Substitutions in a minibinder against a bacterial multi-ubiquitin domain-containing protein

The starting design is an 89-residue minibinder that rests mainly on its first and fourth helices, laid against a helical, acid-rich stretch of a bacterial multi-ubiquitin domain-containing protein. All structures and binding effects described here are computed estimates that only experiments could confirm.

Target sequence: MTDTEDERREIAELKHDAAELERDIEELEELIDLEEQAKAGQKPKKAKKYRLRIDKEKKVVEVHQMTGTQILALVNKAPDKYLLSMKVHGAGFQPVAPDQVVVFHVDHVERFQTLALDPSEG

Starting design: QLTKKEIFLIAAKAIVDFIKNNESITYSSYQEALYQEIAAALAAAGVPIPDLSDFGELFFNFDFDEDEEDEEGRLLRRIARRVRRILRR

Predicted complex (target, then binder):
Amino acid sequence: MTDTEDERREIAELKHDAAELERDIEELEELIDLEEQAKAGQKPKKAKKYRLRIDKEKKVVEVHQMTGTQILALVNKAPDKYLLSMKVHGAGFQPVAPDQVVVFHVDHVERFQTLALDPSEG
Amino acid sequence: QLTKKEIFLIAAKAIVDFIKNNESITYSSYQEALYQEIAAALAAAGVPIPDLSDFGELFFNFDFDEDEEDEEGRLLRRIARRVRRILRR
């Protein structure tokens, strides 16, 4: 094939566009929705950001781990008034102690649920 | 089982892989081979797309409203714009 300056420029531009696309995909994949990951049966992965479901709310965090107290704080709930539990893919809901650390790229978290400690609510 | 987002990203990754790894890309011939590679990647993932009109729905009519409010939605729309630029020549 005879190469020309115009053809070389077009191929270089195409490869540049592909590199930019790859960077965008990598940036997107640095955000993981824990519920979607778990329901797809995928292993927990490292990411820069995680989307957590807590009851009906969704929260995005830029940390890879949080204590039960910190997770409750995302939805403005105190650990002395609310129990936190997490649904683990393949198992079920498990309690999360206030000082227990949940590691989003290790624990198979699907979603979180809060339960008021007042018996009249539950 | 695959979401619309997952199908779209499989296709976008196939585009990246084809262009990065294909030393025989020529200015005049790459689009048909590219579409075949996208179709092969989707078929390998269990999502066969039998003709080019299905790519129009996948890439040019993409609508991902559930991520519109956050960073993910913005990234998906930017990715779609770049895919369209690559596919238009």

The binder's Leu9, Ile15, Val16, Ile19, Leu75, Leu76, Ile79 and Val83 cover a nonpolar stripe formed by target Leu14, Ala18, Leu21, Ile25 and Leu28. Around it, binder lysines and arginines pair with target carboxylates, while binder Glu71 and Glu72 reach target Lys49 and Arg51. Each trial alters the running best, initially this design, and is compared with it.

Trial 1, p.Ile15Lys, is predicted to bind more weakly. In the first helix, Ile15 packs against target Leu21, whereas the lysine variant has no reliable placement. A charge is probably costly beside this nonpolar stripe, however acidic the wider surface.

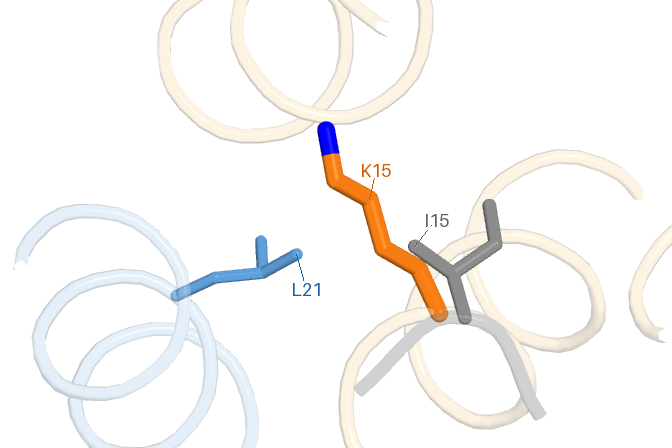
Close-up of p.Ile15Lys near target Leu21, with the old side chain gray, the new one orange and target residues blue. The close-ups each come from a single predicted structure, whose polar contacts are dashed; the text follows the consensus of the predictions, so the two can differ.

Trial 2, p.Tyr27Gln/p.Ile79Val, leaves predicted binding about the same and is not kept. In the second helix, glutamine gives up the tyrosine's contacts with target Glu7 and Glu10. In the fourth, the shorter valine still meets target Leu21, Asp24 and Leu28 but not Ile25, which binder Ala12 now touches, perhaps in compensation.

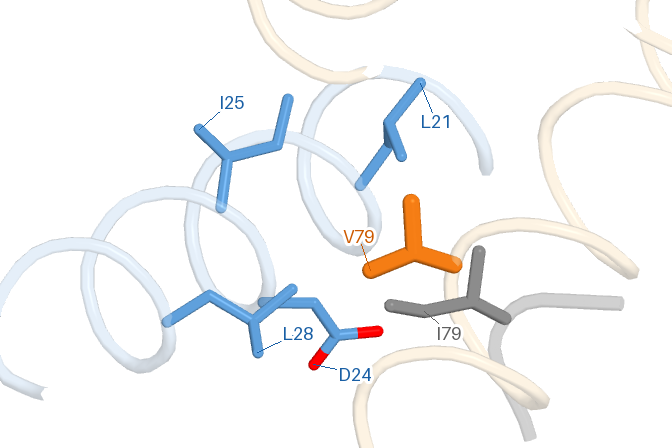
The p.Ile79Val site with target Leu21, Asp24, Ile25 and Leu28.

Trial 3, p.Tyr27Trp, is computed to be neutral. The larger ring lies against target Glu10 but not Glu7, and binder Ile15 loses touch with target Leu21. Extra aromatic surface seems to offer little here, and the starting design remains the running best.

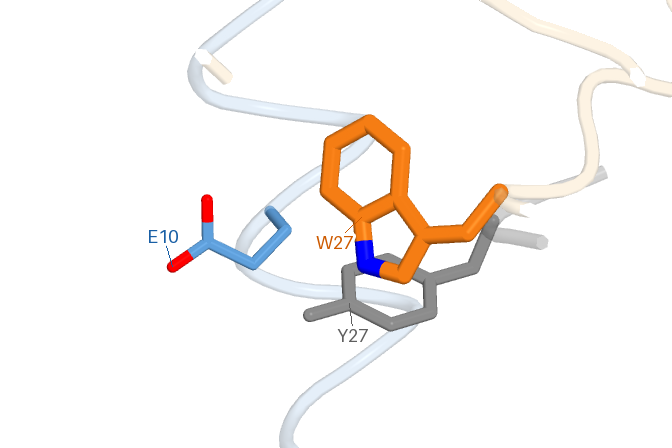
The p.Tyr27Trp site with target Glu10, the old binder superposed on the new pose.

Trial 4, p.Lys20Glu/p.Leu76Arg, gives a predicted gain and becomes the running best. Arg76 retains the leucine's packing on target Leu28 and adds a salt bridge to target Glu36, although it nears the like-charged target Arg51. Binder position 20 trades a salt bridge with target Glu22 for a likely repulsion. The chemistry points to Arg76, but the trial does not separate the substitutions.

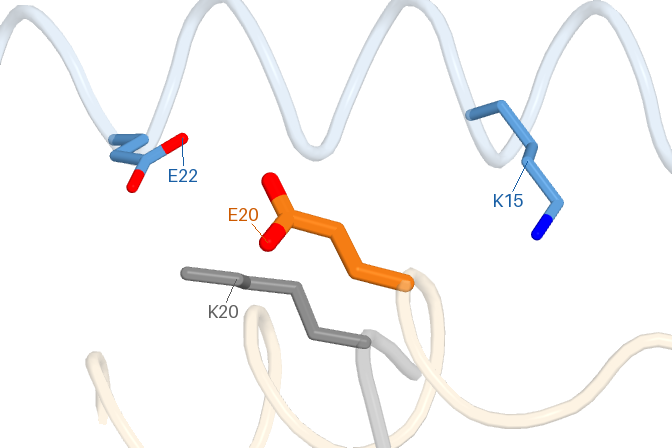
The p.Lys20Glu site with target Lys15 and Glu22.

Trial 5, p.Leu9Phe/p.Tyr30Phe, is computed to be unfavorable. Phe9 extends the leucine's contacts from target Ile25 and Leu28 to Glu29, and Phe30 meets target Leu14 as the tyrosine does. However, binder Gln1, Thr3 and Lys5 lose contacts, suggesting that added bulk may displace the start of the chain.

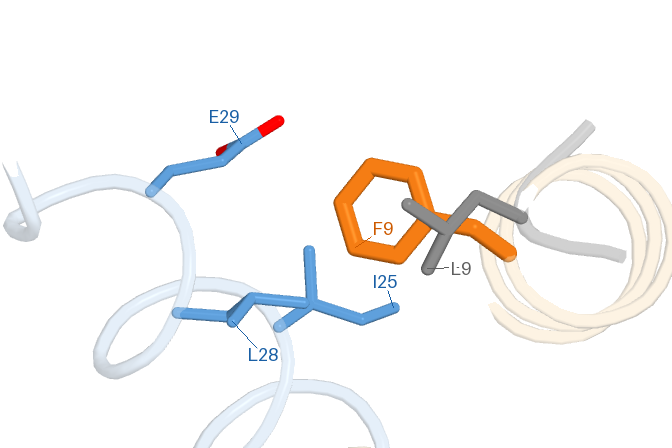
The p.Leu9Phe site with target Ile25, Leu28 and Glu29, the old binder superposed on the new pose.

Trial 6, p.Gln1Ser/p.Glu72Leu, brings a large predicted loss, with no dependable pose. In the running best, the backbone of Gln1 hydrogen-bonds to target Gln42, and Glu72 pairs with target Arg51 while lying near the acidic target Asp33 and Glu36. These contacts do not reveal which substitution is responsible.

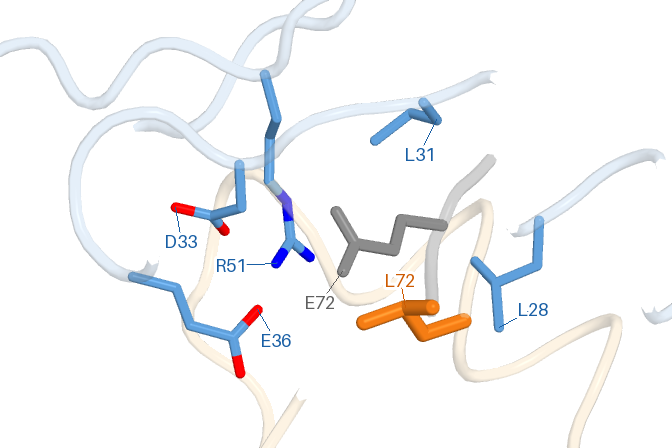
The p.Glu72Leu site with target Leu28, Leu31, Asp33, Glu36 and Arg51, the variant superposed on the earlier pose.

Trial 7, p.Glu66Asp, makes no appreciable predicted difference and is set aside. This loop glutamate has no stable partner, and aspartate only grazes target Arg51. Binder Glu68 loses its salt bridges to target Arg51 and Lys58, so these appear dispensable.

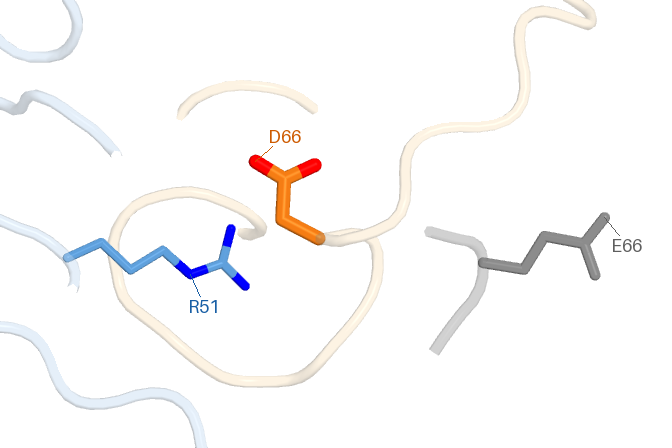
The p.Glu66Asp site with target Arg51, the old binder superposed on the new pose.

Trial 8, p.Leu9Asn/p.Leu75His, is predicted to bind much more weakly and cannot be placed with confidence. Leu9 normally covers target Ile25 and Leu28, and Leu75 covers target Glu27 and Leu28. Making both polar plausibly strips the nonpolar cover from that shared target leucine.

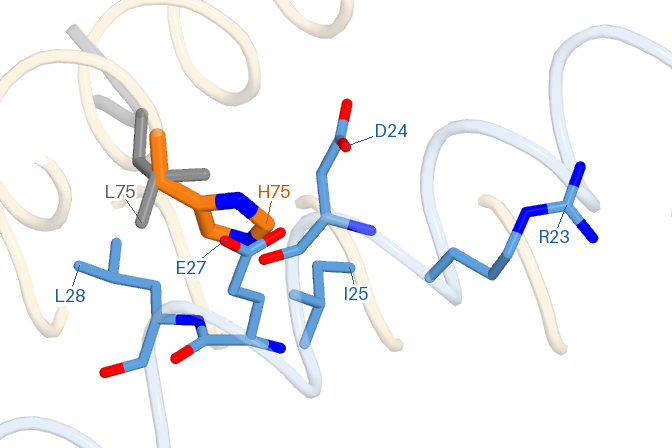
The p.Leu75His site with target Asp24, Glu27, Leu28 and neighbors, the variant superposed on the earlier pose.

Trial 9, p.Asn22Ala/p.Glu68Asp, is computed to be favorable, and both loop substitutions are carried forward. Asn22 only brushes target Lys15, whereas the backbone of Ala22 hydrogen-bonds to it, replacing a bond from binder Ile19. Binder Ile25 also reaches target Glu7 and Ile11. Asp68 does not steadily maintain the glutamate's salt bridges to target Arg51 and Lys58. Better seating around position 22 may explain the gain, though neither substitution is isolated.

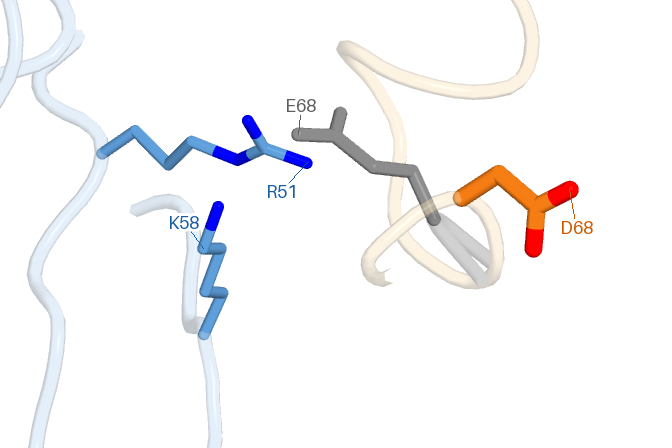
The p.Glu68Asp site with target Arg51 and Lys58.

Trial 10, p.Glu72Leu, is predicted to bind more tightly and becomes the running best. Leucine forfeits the salt bridge to target Arg51 but packs against target Leu31, Asp33 and Arg51. Removing a negative charge near target Asp33 and Glu36 probably outweighs the lost pair. This casts suspicion on p.Gln1Ser in trial 6, although the background has since changed.

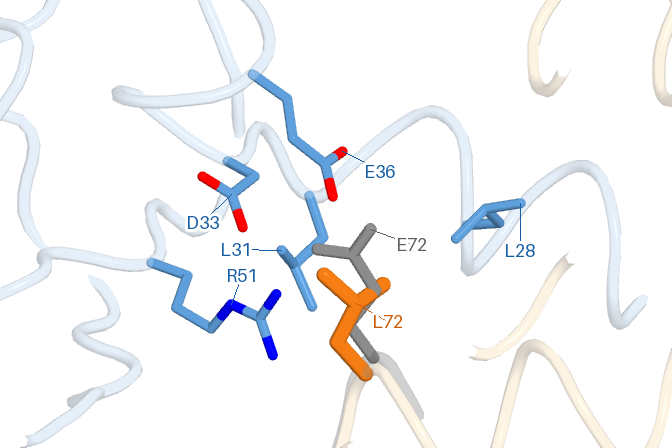
The p.Glu72Leu site with target Leu28, Leu31, Asp33, Glu36 and Arg51.

Trial 11, p.Ala12Leu/p.Phe62Tyr, produces a large predicted loss. Leu12 packs against target Leu21 and Ile25, which alanine only skims, while loop position 62 makes no lasting contact either way. Binder Arg78 loses packing on target Asp24, and binder Ile79 on target Leu28, so the leucine may be wedging the fourth helix away.

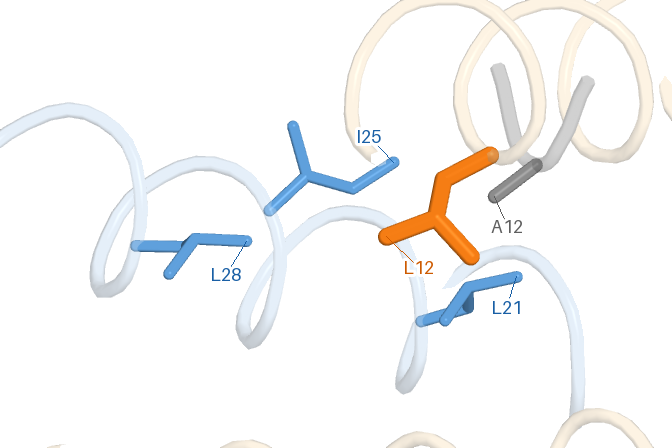
The p.Ala12Leu site with target Leu21, Ile25 and Leu28.

Trial 12, p.Thr3Ser/p.Ile25Leu, is computed to be strongly unfavorable, leaving the pose uncertain. Both original loop residues touch only lightly, Thr3 at target Ala40 and Gln42, and binder Ile25 at target Glu7 and Ile11. Such marginal contacts do not explain the result.

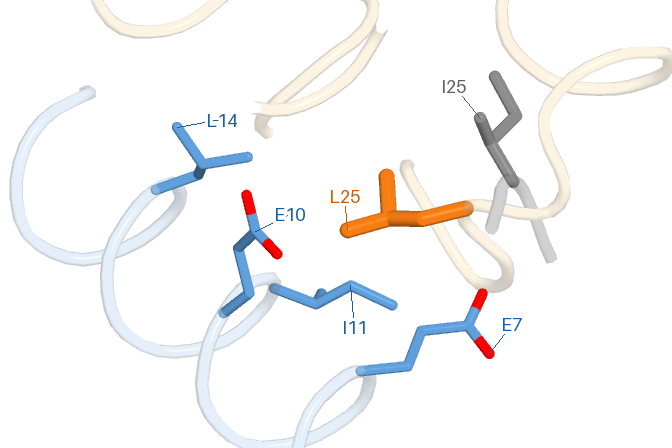
The binder's p.Ile25Leu site with target Glu7, Glu10, Ile11 and Leu14.

Trial 13, p.Val16Leu/p.Arg82Leu, is predicted to bind far more weakly, without a credible pose. Val16 sits against target Leu21 and Glu22. Arg82 packs on target Leu21, forms salt bridges with target Glu20 and Asp24, and hydrogen-bonds to the backbone of the former. Leucine cannot supply those polar interactions, and crowding at position 16 may also contribute.

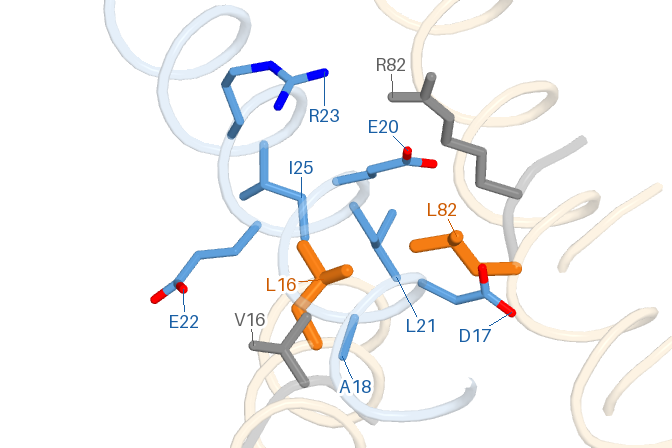
The p.Arg82Leu and p.Val16Leu sites with target Glu20, Leu21, Glu22 and neighbors, the variant superposed on the earlier pose.

Trial 14, p.Arg76Ala, yields a predicted loss. Alanine makes no persistent target contact, removing both the salt bridge to target Glu36 and the like-charge approach to target Arg51. Because this substitution stands alone, it supports a net contribution from the arginine.

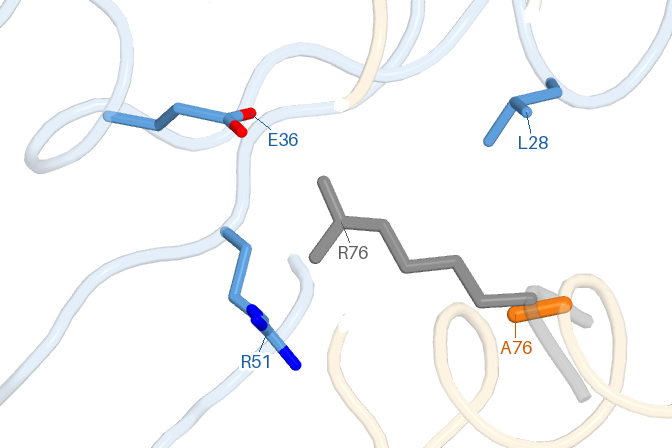
The p.Arg76Ala site with target Leu28, Glu36 and Arg51.

Trial 15, p.Lys5Gln/p.Gly73Thr, is about level in predicted binding and is not adopted. Gln5 exchanges the lysine's salt bridge to target Glu36 for packing on target Leu28. Thr73, in the fourth helix, hydrogen-bonds to target Arg51 where glycine has no partner, while binder Asp68 loses its pairing with that arginine. The changes may cancel.

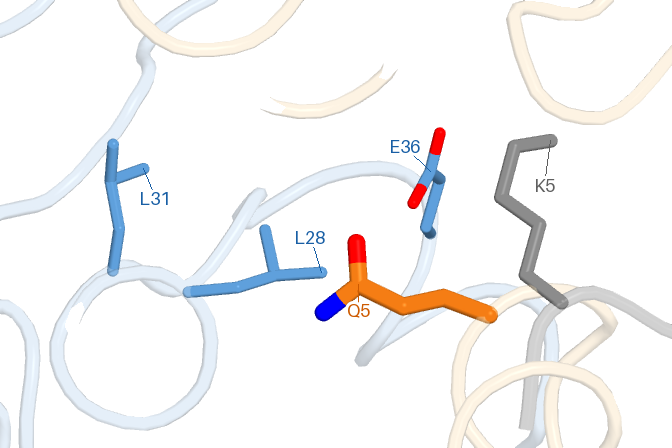
The p.Lys5Gln site with target Leu28, Leu31 and Glu36.

Trial 16, p.Arg78Leu/p.Ile79Phe, results in a large predicted loss and no trustworthy placement. Leucine cannot reproduce the salt bridges from Arg78 to target Asp24 and Glu27. Phenylalanine may also overfill the space that Ile79 occupies against target Leu21, Asp24 and Leu28.

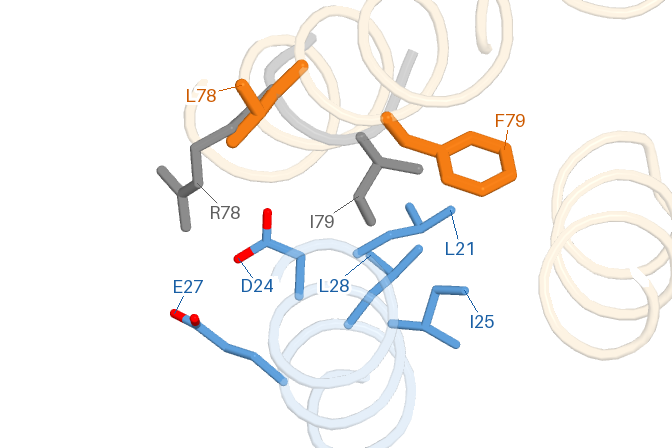
The p.Ile79Phe and p.Arg78Leu sites with target Leu21, Asp24, Ile25, Glu27 and Leu28, the variant superposed on the earlier pose.

Trial 17, p.Tyr30Asn/p.Arg82Gln, is computed to be very unfavorable, and the binder shifts on the target. Asn30 loses the tyrosine's packing on target Leu14. Gln82 merely brushes target Leu14, Asp17 and Leu21, without the arginine's salt bridges. As in trial 13, a charge at position 82 appears valuable, though a second substitution again clouds the attribution.

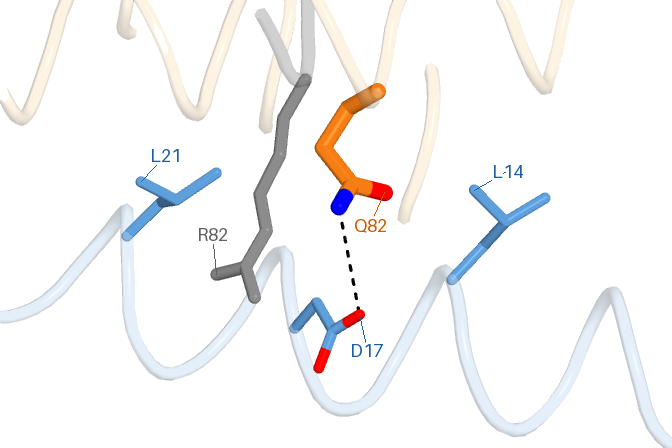
The p.Arg82Gln site with target Leu14, Asp17 and Leu21, the old binder superposed on the new pose.

Trial 18, p.Ala22Val, leaves predicted binding essentially unchanged and is not retained. The backbone of Val22 hydrogen-bonds to target Lys15, which Ala22 only just touches in the running best. That bond needs no particular side chain, which may be why the two perform alike.

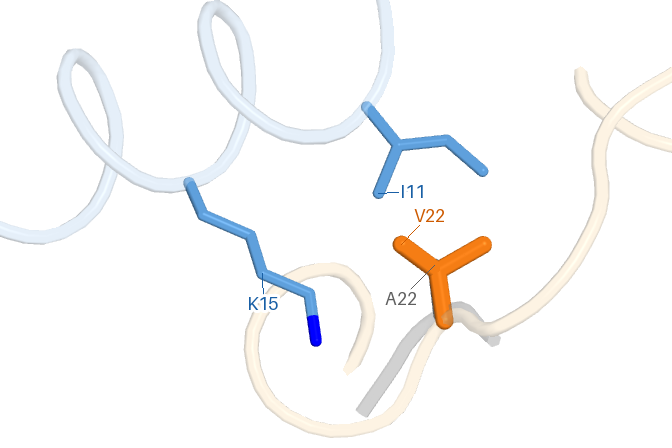
The p.Ala22Val site with target Ile11 and Lys15.

Trial 19, p.Glu6Leu/p.Phe64Leu, is predicted to bind much more weakly, with the pose unresolved. Leucine cannot make the hydrogen bond from Glu6, in the first helix, to target Gln42. Loop residue Phe64 has no regular target contact, so any effect there may come through the binder's own fold.

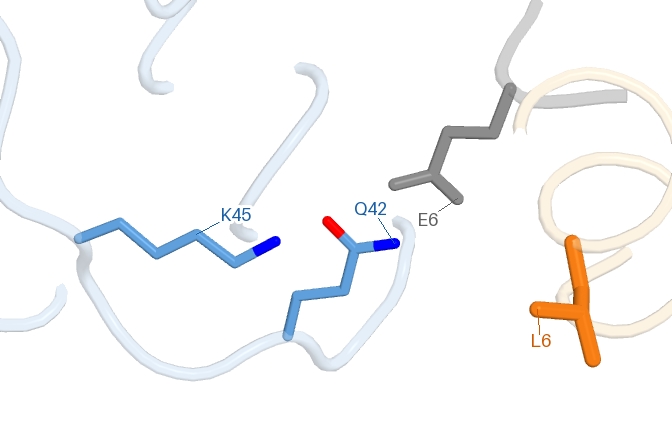
The p.Glu6Leu site with target Gln42 and Lys45, the variant superposed on the earlier pose.

The best design overall comes from trial 10 and carries p.Lys20Glu/p.Asn22Ala/p.Glu68Asp/p.Glu72Leu/p.Leu76Arg. It is predicted to bind far more tightly than the start, with a confidently modelled interface in which Asp68 does pair with target Arg51 and Lys58.

Final design: QLTKKEIFLIAAKAIVDFIENAESITYSSYQEALYQEIAAALAAAGVPIPDLSDFGELFFNFDFDEDDEDELGRLRRRIARRVRRILRR

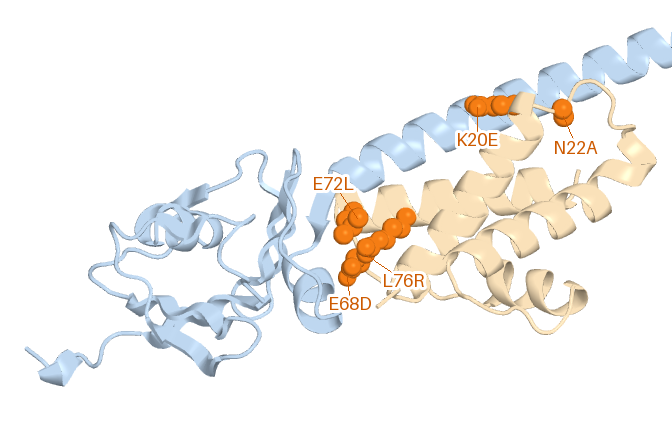
The final complex, with the target pale blue, the binder pale orange and side chains that differ from the start as orange spheres.

For this target, the predictions favor a closely fitted nonpolar center. Medium-sized aliphatic residues at binder positions 9, 15, 16, 75, 79 and 83 suit the region around target Leu21, Ile25 and Leu28, with a small residue at 12, and Ile19 and Tyr30 over target Leu14. They also favor binder arginines along the acidic border: Arg76 for target Glu36, Arg78 for target Asp24 and Glu27, and Arg82 for target Glu20 and Asp24. At binder position 72, near target Asp33 and Glu36, leucine is preferred to glutamate, while positions 22, 27 and 66 tolerate some variation.

The predictions argue against adding charge, polarity or bulk to the center, removing those arginines, or casually altering binder Gln1, Thr3 and Glu6 near target Gln42. Most of these cautions come from paired substitutions, so the evidence is most direct for Ile15, Leu72 and Arg76 of the binder.